# Nanobody design against WalR: a review of the interface

An arginine on a loop of the bacterial transcriptional regulatory protein WalR was the most distinctive residue of this site, and the starting nanobody surrounded it with acidic side chains. All structures and outcomes described here were predicted by a model, and none was measured in an experiment.

Target sequence: MTKKEIALLKLLIERRNEVVSREQILETVWGYDIYPSTRTVDNFILAFRKYFEVDPKIPQYFFSVRGVGYKFVCK

Starting nanobody: EVQLVESGGGTVQPGGSLRLSCEVSGTISGISQMGWDRQAPGKQRELVATIAFNGNTYYADSVKGRFAISRDKDKNTVYLEMNNLKPEDTAVYYCDVEKESDEGPSRVVSWGQGTQVTVSS

Modelled complex:
Amino acid sequence: MTKKEIALLKLLIERRNEVVSREQILETVWGYDIYPSTRTVDNFILAFRKYFEVDPKIPQYFFSVRGVGYKFVCK
Amino acid sequence: EVQLVESGGGTVQPGGSLRLSCEVSGTISGISQMGWDRQAPGKQRELVATIAFNGNTYYADSVKGRFAISRDKDKNTVYLEMNNLKPEDTAVYYCDVEKESDEGPSRVVSWGQGTQVTVSS
């Protein structure tokens, strides 16, 4: 995993069971240089699903919240 | 193809309660979440609440603590319990189902026809 992927995964785990907005992810992982688009975040989540989910299209851990962001859910 | 039928809307006074129901039928393979959106006159449709098959929920800030989403696995039914209703909750409420997207967060793939909720002061 890249340094950015590890940083995002850490953020989601630290804030597990909470929705983190795509903007908060950008600010936390990339800092106040805000040029990367929210699509960069979406691509990282897709990669996490391919790596960790049994079925990436029906995730059990990396959930979307329409218009807001993503949530990592653990038992 | 998925069909959604909402019910339970009505008119209540401020502080009142309603329970919406959504019966989901048809082919539900690939659906990741179910939920409720609402649209007030002259406004854009907004997300109210979602529930995943594993029970994970999300609520819009405007309804947290007042609304509760749940589902009955045996009947493929999704519920929205609405308490302490306010005039600003007045809208048509739509049941929806979502799939995960390759191009961003999940997307709605089917909507119900809507049920009116009116909170009159």

Numbering is sequential along each chain and follows no antibody scheme. The arginine, WalR Arg66, formed salt bridges with binder Asp37, Asp96 and Glu98 and lay against binder Leu47 and Val108. The binder's CDR2 loop covered a largely strand surface including target Phe63, Val65 and Lys71, while CDR1 met the backbone of target Ser64. CDR3 reached across to target Arg49 and Tyr70.

## The CDR3 loop and the CDR2 face

P105A left the predicted likelihood of binding about where it was, and was not kept. Binder Pro105 in CDR3 had rested on target Arg22 and Tyr70, which alanine only grazed. Salt bridges appeared from binder Asp102 to target Lys57 and from binder Glu103 to target Arg39, and may have offset the lost packing.

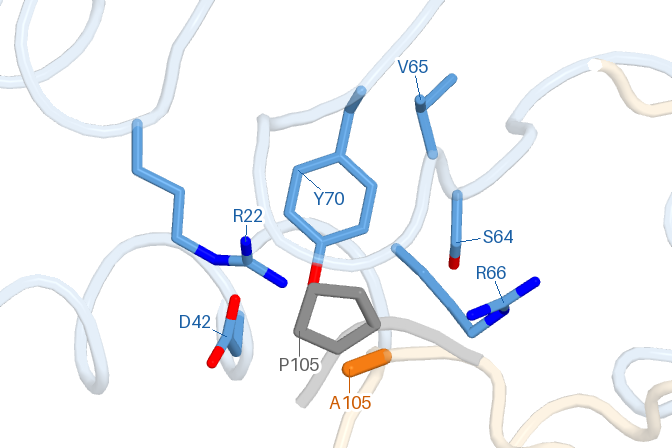
P105A, with the old side chain in gray, the new one in orange, and target residues including Arg22, Ser64 and Tyr70 in blue. The close-ups each come from a single predicted structure, whose polar contacts are dashed; some don't hold up in repeat predictions, and the text doesn't count them.

N56R had a negative predicted effect. Binder Asn56 in CDR2 had lain against target Phe63 and hydrogen-bonded to target Lys71, but with arginine the model could not place the nanobody reliably. A long, positively charged side chain beside that lysine was a plausible cause.

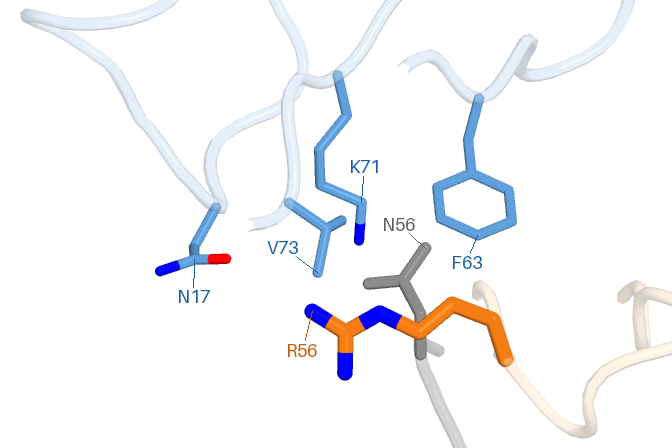
N56R beside target Phe63, Lys71 and Val73.

The Y58M/P105L variant was less likely to bind than the start, by the model. Binder Tyr58 in CDR2 had covered target Val19 and Val65, and binder Pro105 had met target Arg22 and Tyr70. No dependable pose emerged, so the cost could have come from losing the flat ring, replacing the rigid proline, or both.

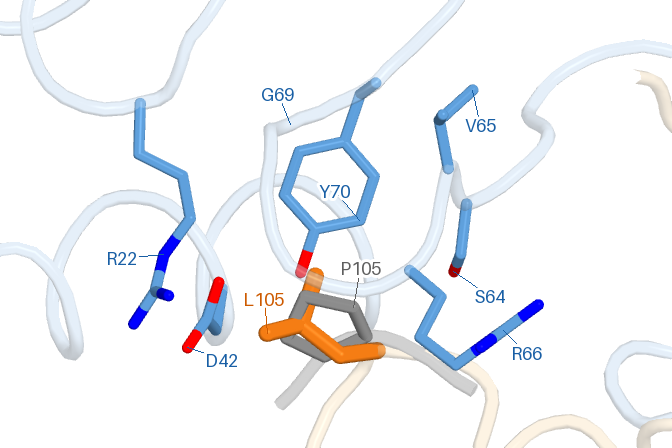
P105L, one mutation of the pair, near target Arg22, Asp42 and Tyr70.

N54T was essentially neutral in the prediction, and the starting design stayed in place. Binder Asn54 in CDR2 had hydrogen-bonded to the backbone of target Gln60 and touched target Phe63. Threonine packed against both without that bond, suggesting that the bond was replaceable. Elsewhere, binder Leu47 lost contact with target Arg66.

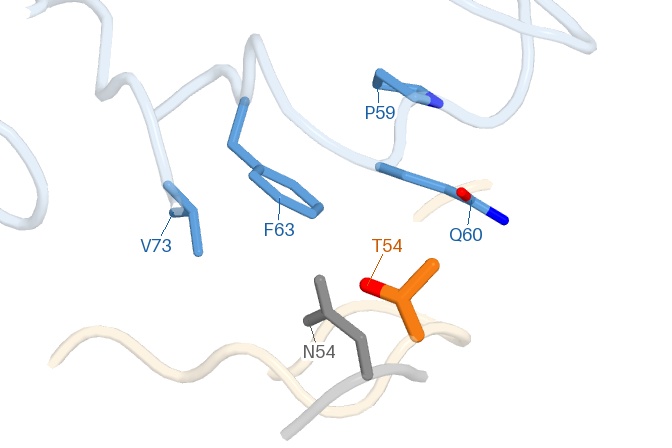
N54T with target Pro59, Gln60 and Phe63.

For Y58R/S106E, the predicted effect was negative. It put a charge where binder Tyr58 had covered the target valines, and another at CDR3 Ser106, which had only brushed target Ser64 and Arg66. The pose became uncertain. Both replacements of Tyr58 were consistent with a preference for its ring, although neither was tested alone.

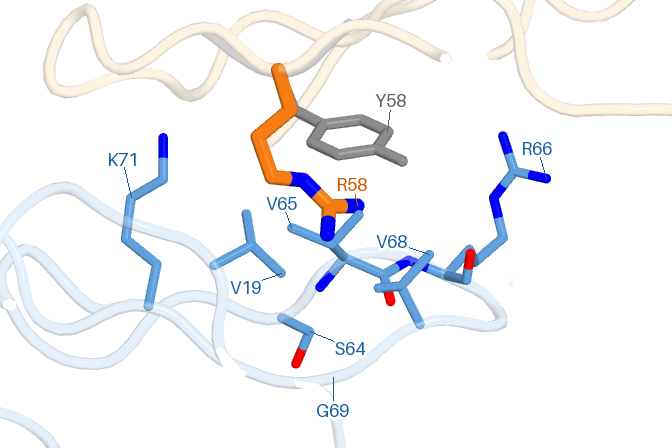
Y58R, with the variant laid onto the earlier design's pose, near target Val19, Val65 and Arg66.

D102E/G104K made no appreciable difference to predicted binding and was set aside. In CDR3, binder Asp102 had skimmed target Leu46, whereas the longer glutamate lay against target Lys57. Binder Gly104 had been at the fringe of target Asp42 and Tyr70, and lysine made similarly faint contact with target Leu46. Binder Leu47 again came away from target Arg66.

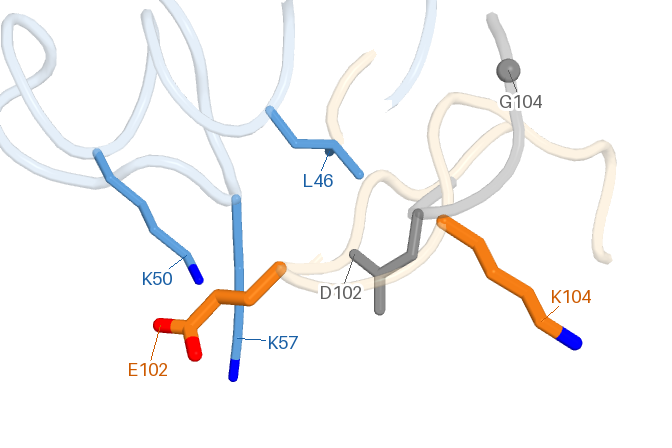
D102E/G104K, with the old binder laid onto the new pose, near target Leu46, Lys50 and Lys57.

## The strand surface around target Phe63

S32Q/A52Y/N56I/S106I made binding less likely, by the model. Binder Ser32 and Ser106 had been peripheral, while binder Ala52 and Asn56 had sat directly on target Phe63. Tyrosine may have crowded the small alanine's space, and isoleucine could not supply the side-chain hydrogen bond to target Lys71. With no trustworthy pose and several changes at once, the cause stayed open.

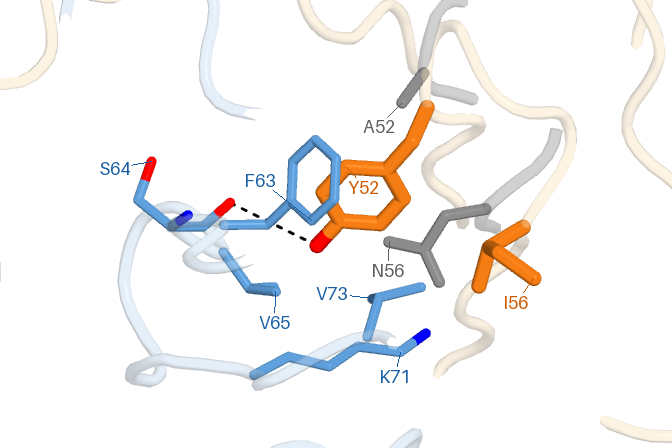
N56I and A52Y against target Phe63, Val65 and Lys71.

The predicted effect of N56L was negative. Leucine is close to asparagine in size and might have suited target Phe63, but it lacks the amide that bonded to target Lys71, and the model settled on no clear arrangement. Together with N56R, this suggested that binder position 56 needed a polar partner for the lysine.

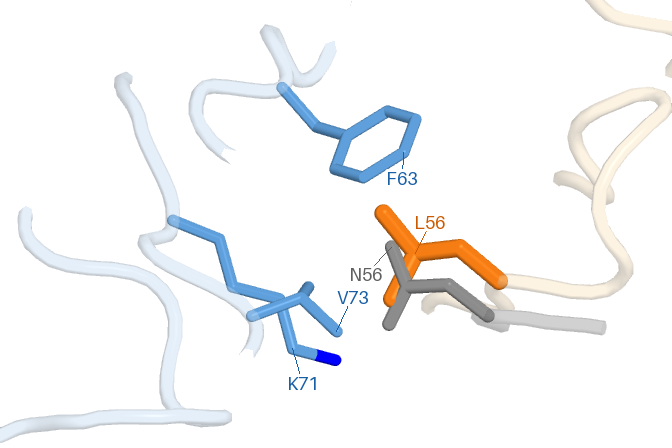
N56L among target Phe63, Lys71 and Val73.

With Q33Y, the nanobody was more likely to bind, by the model, and this variant became the best design so far. Binder Gln33 in CDR1 had hydrogen-bonded to the backbone of target Ser64. Tyrosine kept that bond and added packing against target Phe63 and Ser64, probably helping because it combines a hydroxyl with a broad ring.

The surrounding contacts also shifted. Binder Ser32 gained a hydrogen bond to the backbone of target Lys57, the backbone of binder Gly104 bonded to target Asp42, and binder Pro105 met target Gly69. Packing was lost between binder Leu47 and target Arg66, and between binder Glu100 and target Lys57.

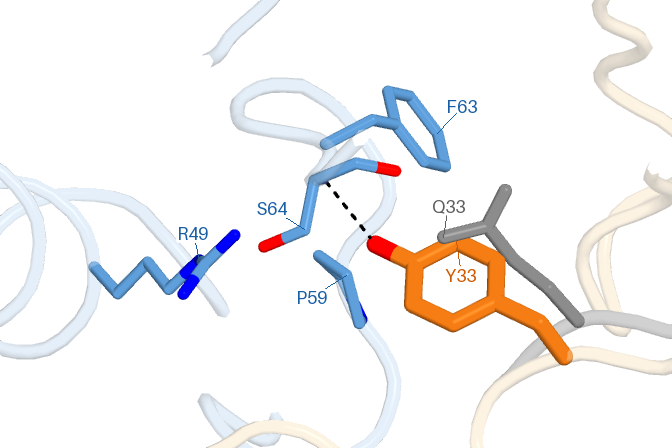
Q33Y with target Arg49, Pro59, Phe63 and Ser64.

Adding N54Y/N56E to that design had a positive predicted effect, and both mutations were carried forward. Binder Asn54 had by then been resting on target Gln60 and Phe63, whereas tyrosine lay on target Ile58 and Gln60. Binder Glu56 retained the contact with target Phe63, packed against target Lys71 and Val73, and formed a salt bridge with the lysine in place of the hydrogen bond. Charge pairing fitted the earlier results at position 56, but its contribution could not be separated from the tyrosine's.

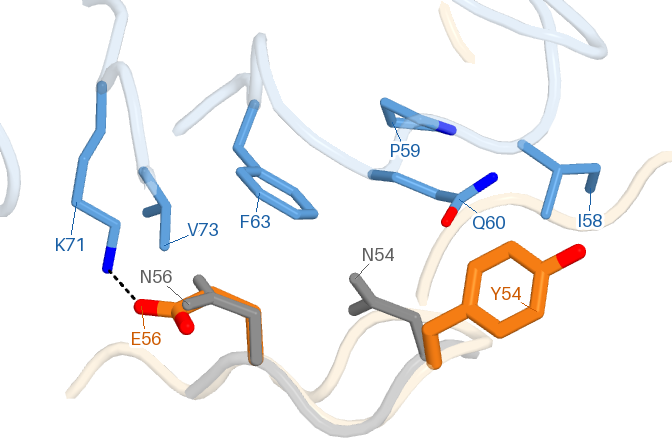
N54Y/N56E beside target Ile58, Gln60, Phe63 and Lys71.

## Target Arg66 and Arg49

E98Q was about as likely to bind as the best design so far, by the model, and was not adopted. Binder Glu98 in CDR3 had both packed against target Arg66 and formed a salt bridge with it, and glutamine kept only the packing. The charge may have been dispensable because binder Asp37 and Asp96 already paired with the arginine.

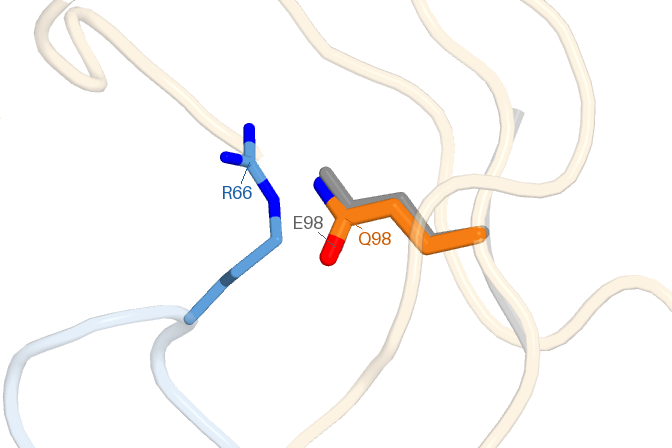
E98Q next to target Arg66.

The predicted effect of E98Q/S106G was negligible, so the best design so far was unchanged. Here binder Gln98 traded the salt bridge for a hydrogen bond to target Arg66 while still lying against it. Binder Gly106, like the serine, scarcely reached target Ser64 and Arg66. Neighboring binder Pro105 gained packing on Ser64 and a backbone-to-backbone hydrogen bond with Arg66, without any net benefit.

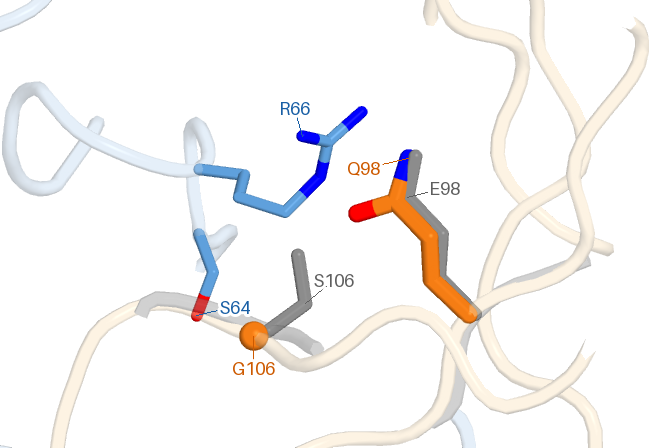
E98Q/S106G with target Ser64 and Arg66.

I31F/E100K had a strongly negative predicted effect. Binder Ile31 in CDR1 had made only glancing contact with target Ile58. Binder Glu100 in CDR3 had been much more involved, with a salt bridge to target Arg49, a hydrogen bond to target Ser64, and packing against target Arg49, Lys57 and Pro59. The variant could not be positioned with confidence. Reversing the charge in this basic patch was the likelier cause, though the phenylalanine may have contributed.

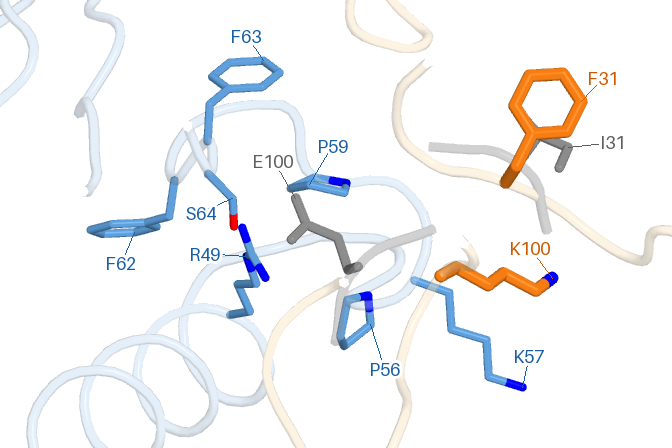
I31F/E100K near target Arg49, Lys57, Pro59 and Ser64.

E100Y alone left the nanobody far less likely to bind, by the model, and without a well-defined pose. Tyrosine can pack and form hydrogen bonds, but it could not replace the salt bridge to target Arg49 and may have been too bulky. Replacing binder Glu100 was therefore enough for a large loss, even without a reversal of charge.

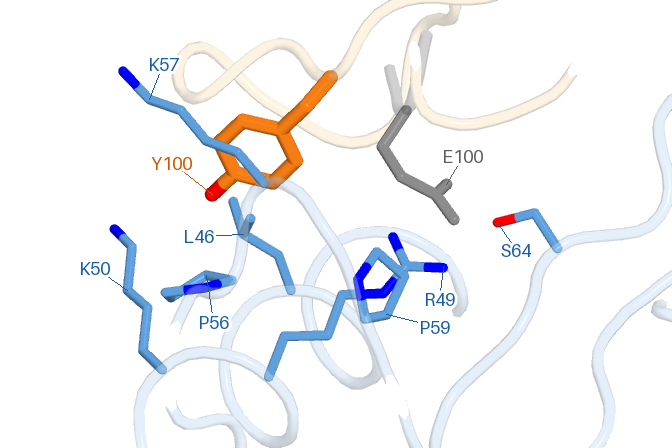
E100Y among target Leu46, Arg49, Lys57 and Ser64.

## Target Ile58 and the CDR3 contacts

F53G lowered the modelled likelihood of binding. Binder Phe53 in CDR2 had leaned on Ile58 in a target loop, and glycine made no consistent contact. Binder Pro105 also lost its packing on target Gly69. Removal of a hydrophobic contact was the simplest explanation, although glycine may also have loosened CDR2.

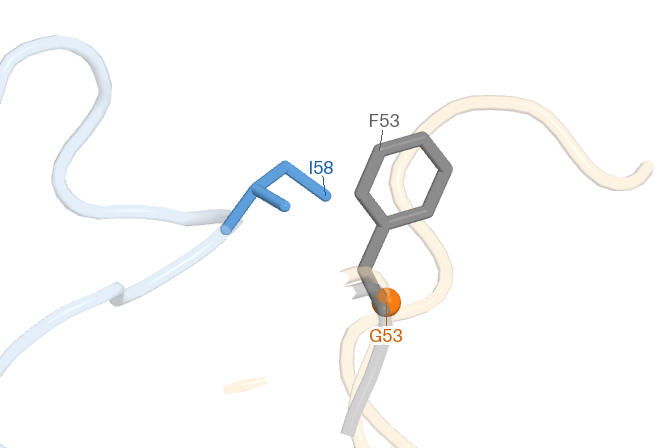
F53G opposite target Ile58.

For Y33G/Y54R/D96Y/V108G, the predicted effect was large and negative. The mutations removed binder Tyr33 from target Phe63 and Ser64, and binder Tyr54 from target Ile58 and Gln60. They also deprived target Arg66 of its salt bridge with binder Asp96 and its packing with binder Val108. No credible pose remained, and with so much of the interface altered, the loss could not be assigned to any one position.

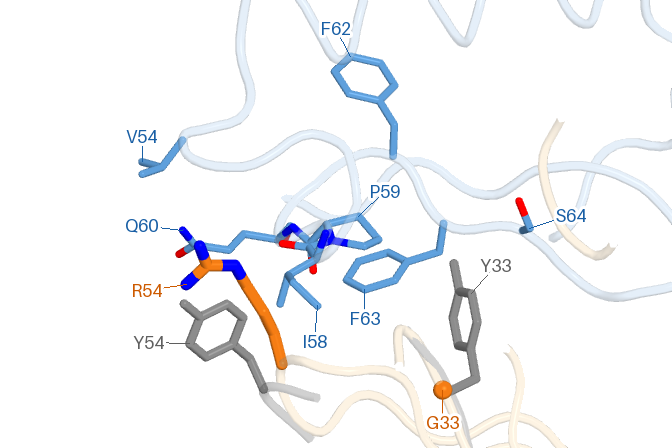
Y54R and Y33G, with the variant laid onto the earlier design's pose, near target Ile58, Gln60, Phe63 and Ser64.

F53Y/E98Q/G104E/R107S was more likely to bind, by the model, and became the best design so far with all its mutations retained. Binder Tyr53 rested on target Ile58 as phenylalanine had, and binder Gln98 hydrogen-bonded to target Arg66 in place of the salt bridge and packing. Binder Glu104 lost the glycine's backbone bond to target Asp42 and only grazed target Leu46. Binder Arg107 had brushed target Arg66, whereas serine had no lasting contact.

Elsewhere, binder Leu47 returned to target Arg66, and binder Asp102 settled against target Pro56 and Lys57. Binder Glu100 left target Pro59, and binder Pro105 left target Arg22 and Gly69. Removing a positive charge near Arg66 may have helped, as may the rearranged CDR3 contacts. Only E98Q had been tested alone, with a neutral result, so the source of the gain remained unresolved.

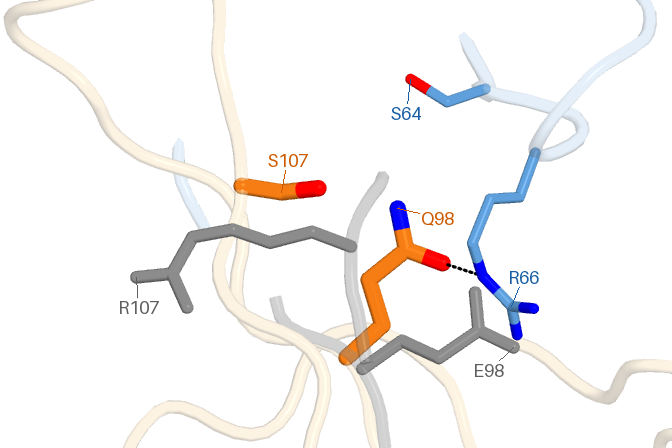
E98Q and R107S beside target Ser64 and Arg66.

Against this design, Y53S had a negative predicted effect. Binder Tyr53 had packed against target Ile58, which the short serine hardly reached. Since serine also carries a hydroxyl, and glycine had likewise cost the design at this position, the aromatic ring appeared to be the useful feature.

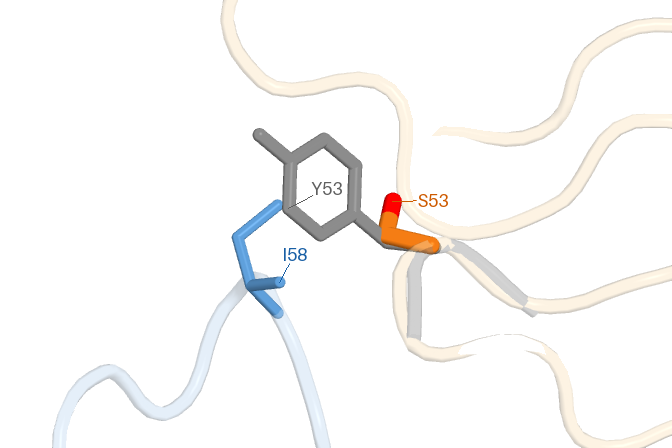
Y53S facing target Ile58.

P105L on its own made the nanobody less likely to bind, by the model. Binder Pro105 had by then come to lie on target Asp42 and Asn43, and leucine contacted target Asp42, Leu46 and Tyr70. Binder Gln98 gained packing on target Arg66, but binder Leu47 and Val109 lost theirs. Because alanine had been tolerated in the starting design, leucine's bulk may have mattered more than the loss of proline's rigidity.

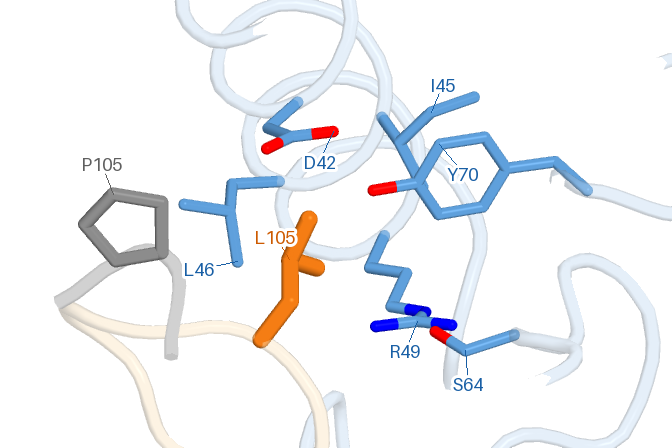
P105L, with the old binder laid onto the new pose, near target Asp42, Leu46 and Tyr70.

## The interface as a whole

The best design overall carried Q33Y/F53Y/N54Y/N56E/E98Q/G104E/R107S. It was far more likely to bind than the start, by the model, although its predicted interface was only moderately confident.

Final nanobody: EVQLVESGGGTVQPGGSLRLSCEVSGTISGISYMGWDRQAPGKQRELVATIAYYGETYYADSVKGRFAISRDKDKNTVYLEMNNLKPEDTAVYYCDVQKESDEEPSSVVSWGQGTQVTVSS

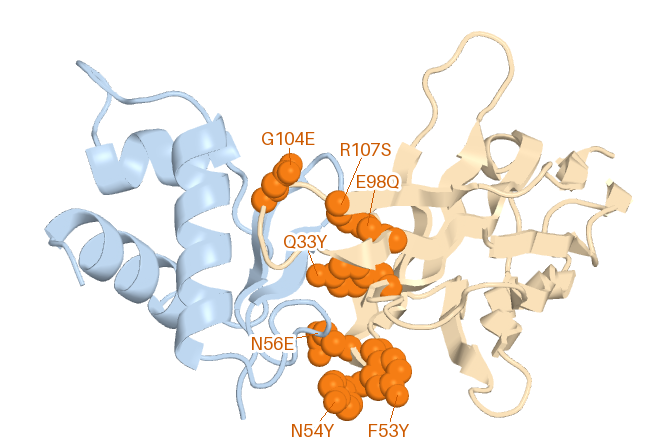
The whole final complex, with the target in pale blue, the binder in pale orange, and side chains that differ from the start as orange spheres.

The predictions favored acidic side chains facing WalR's basic residues. The clearest case was binder Glu100 at target Arg49. Binder position 56 suited a hydrogen-bond acceptor or an acid beside target Lys71. Binder Asp37 and Asp96 paired with target Arg66 in both the starting and final designs, though neither was tested alone, and with them present, binder position 98 accepted glutamate or glutamine.

They also favored aromatic rings over the target's hydrophobic patches. Single mutations supported binder Tyr33, which covered target Phe63 while bonding to the backbone of target Ser64, and a phenylalanine or tyrosine at binder position 53 against target Ile58. Support for binder Tyr54 on the same target loop, binder Tyr58 on target Val19 and Val65, and a small residue at binder position 52 came only from combined mutations.

The binder changes to avoid, by these predictions, were replacing Glu100 with an aromatic or basic residue, putting a positive or purely hydrophobic side chain at 56, shrinking the residue at 53, and placing leucine at 105.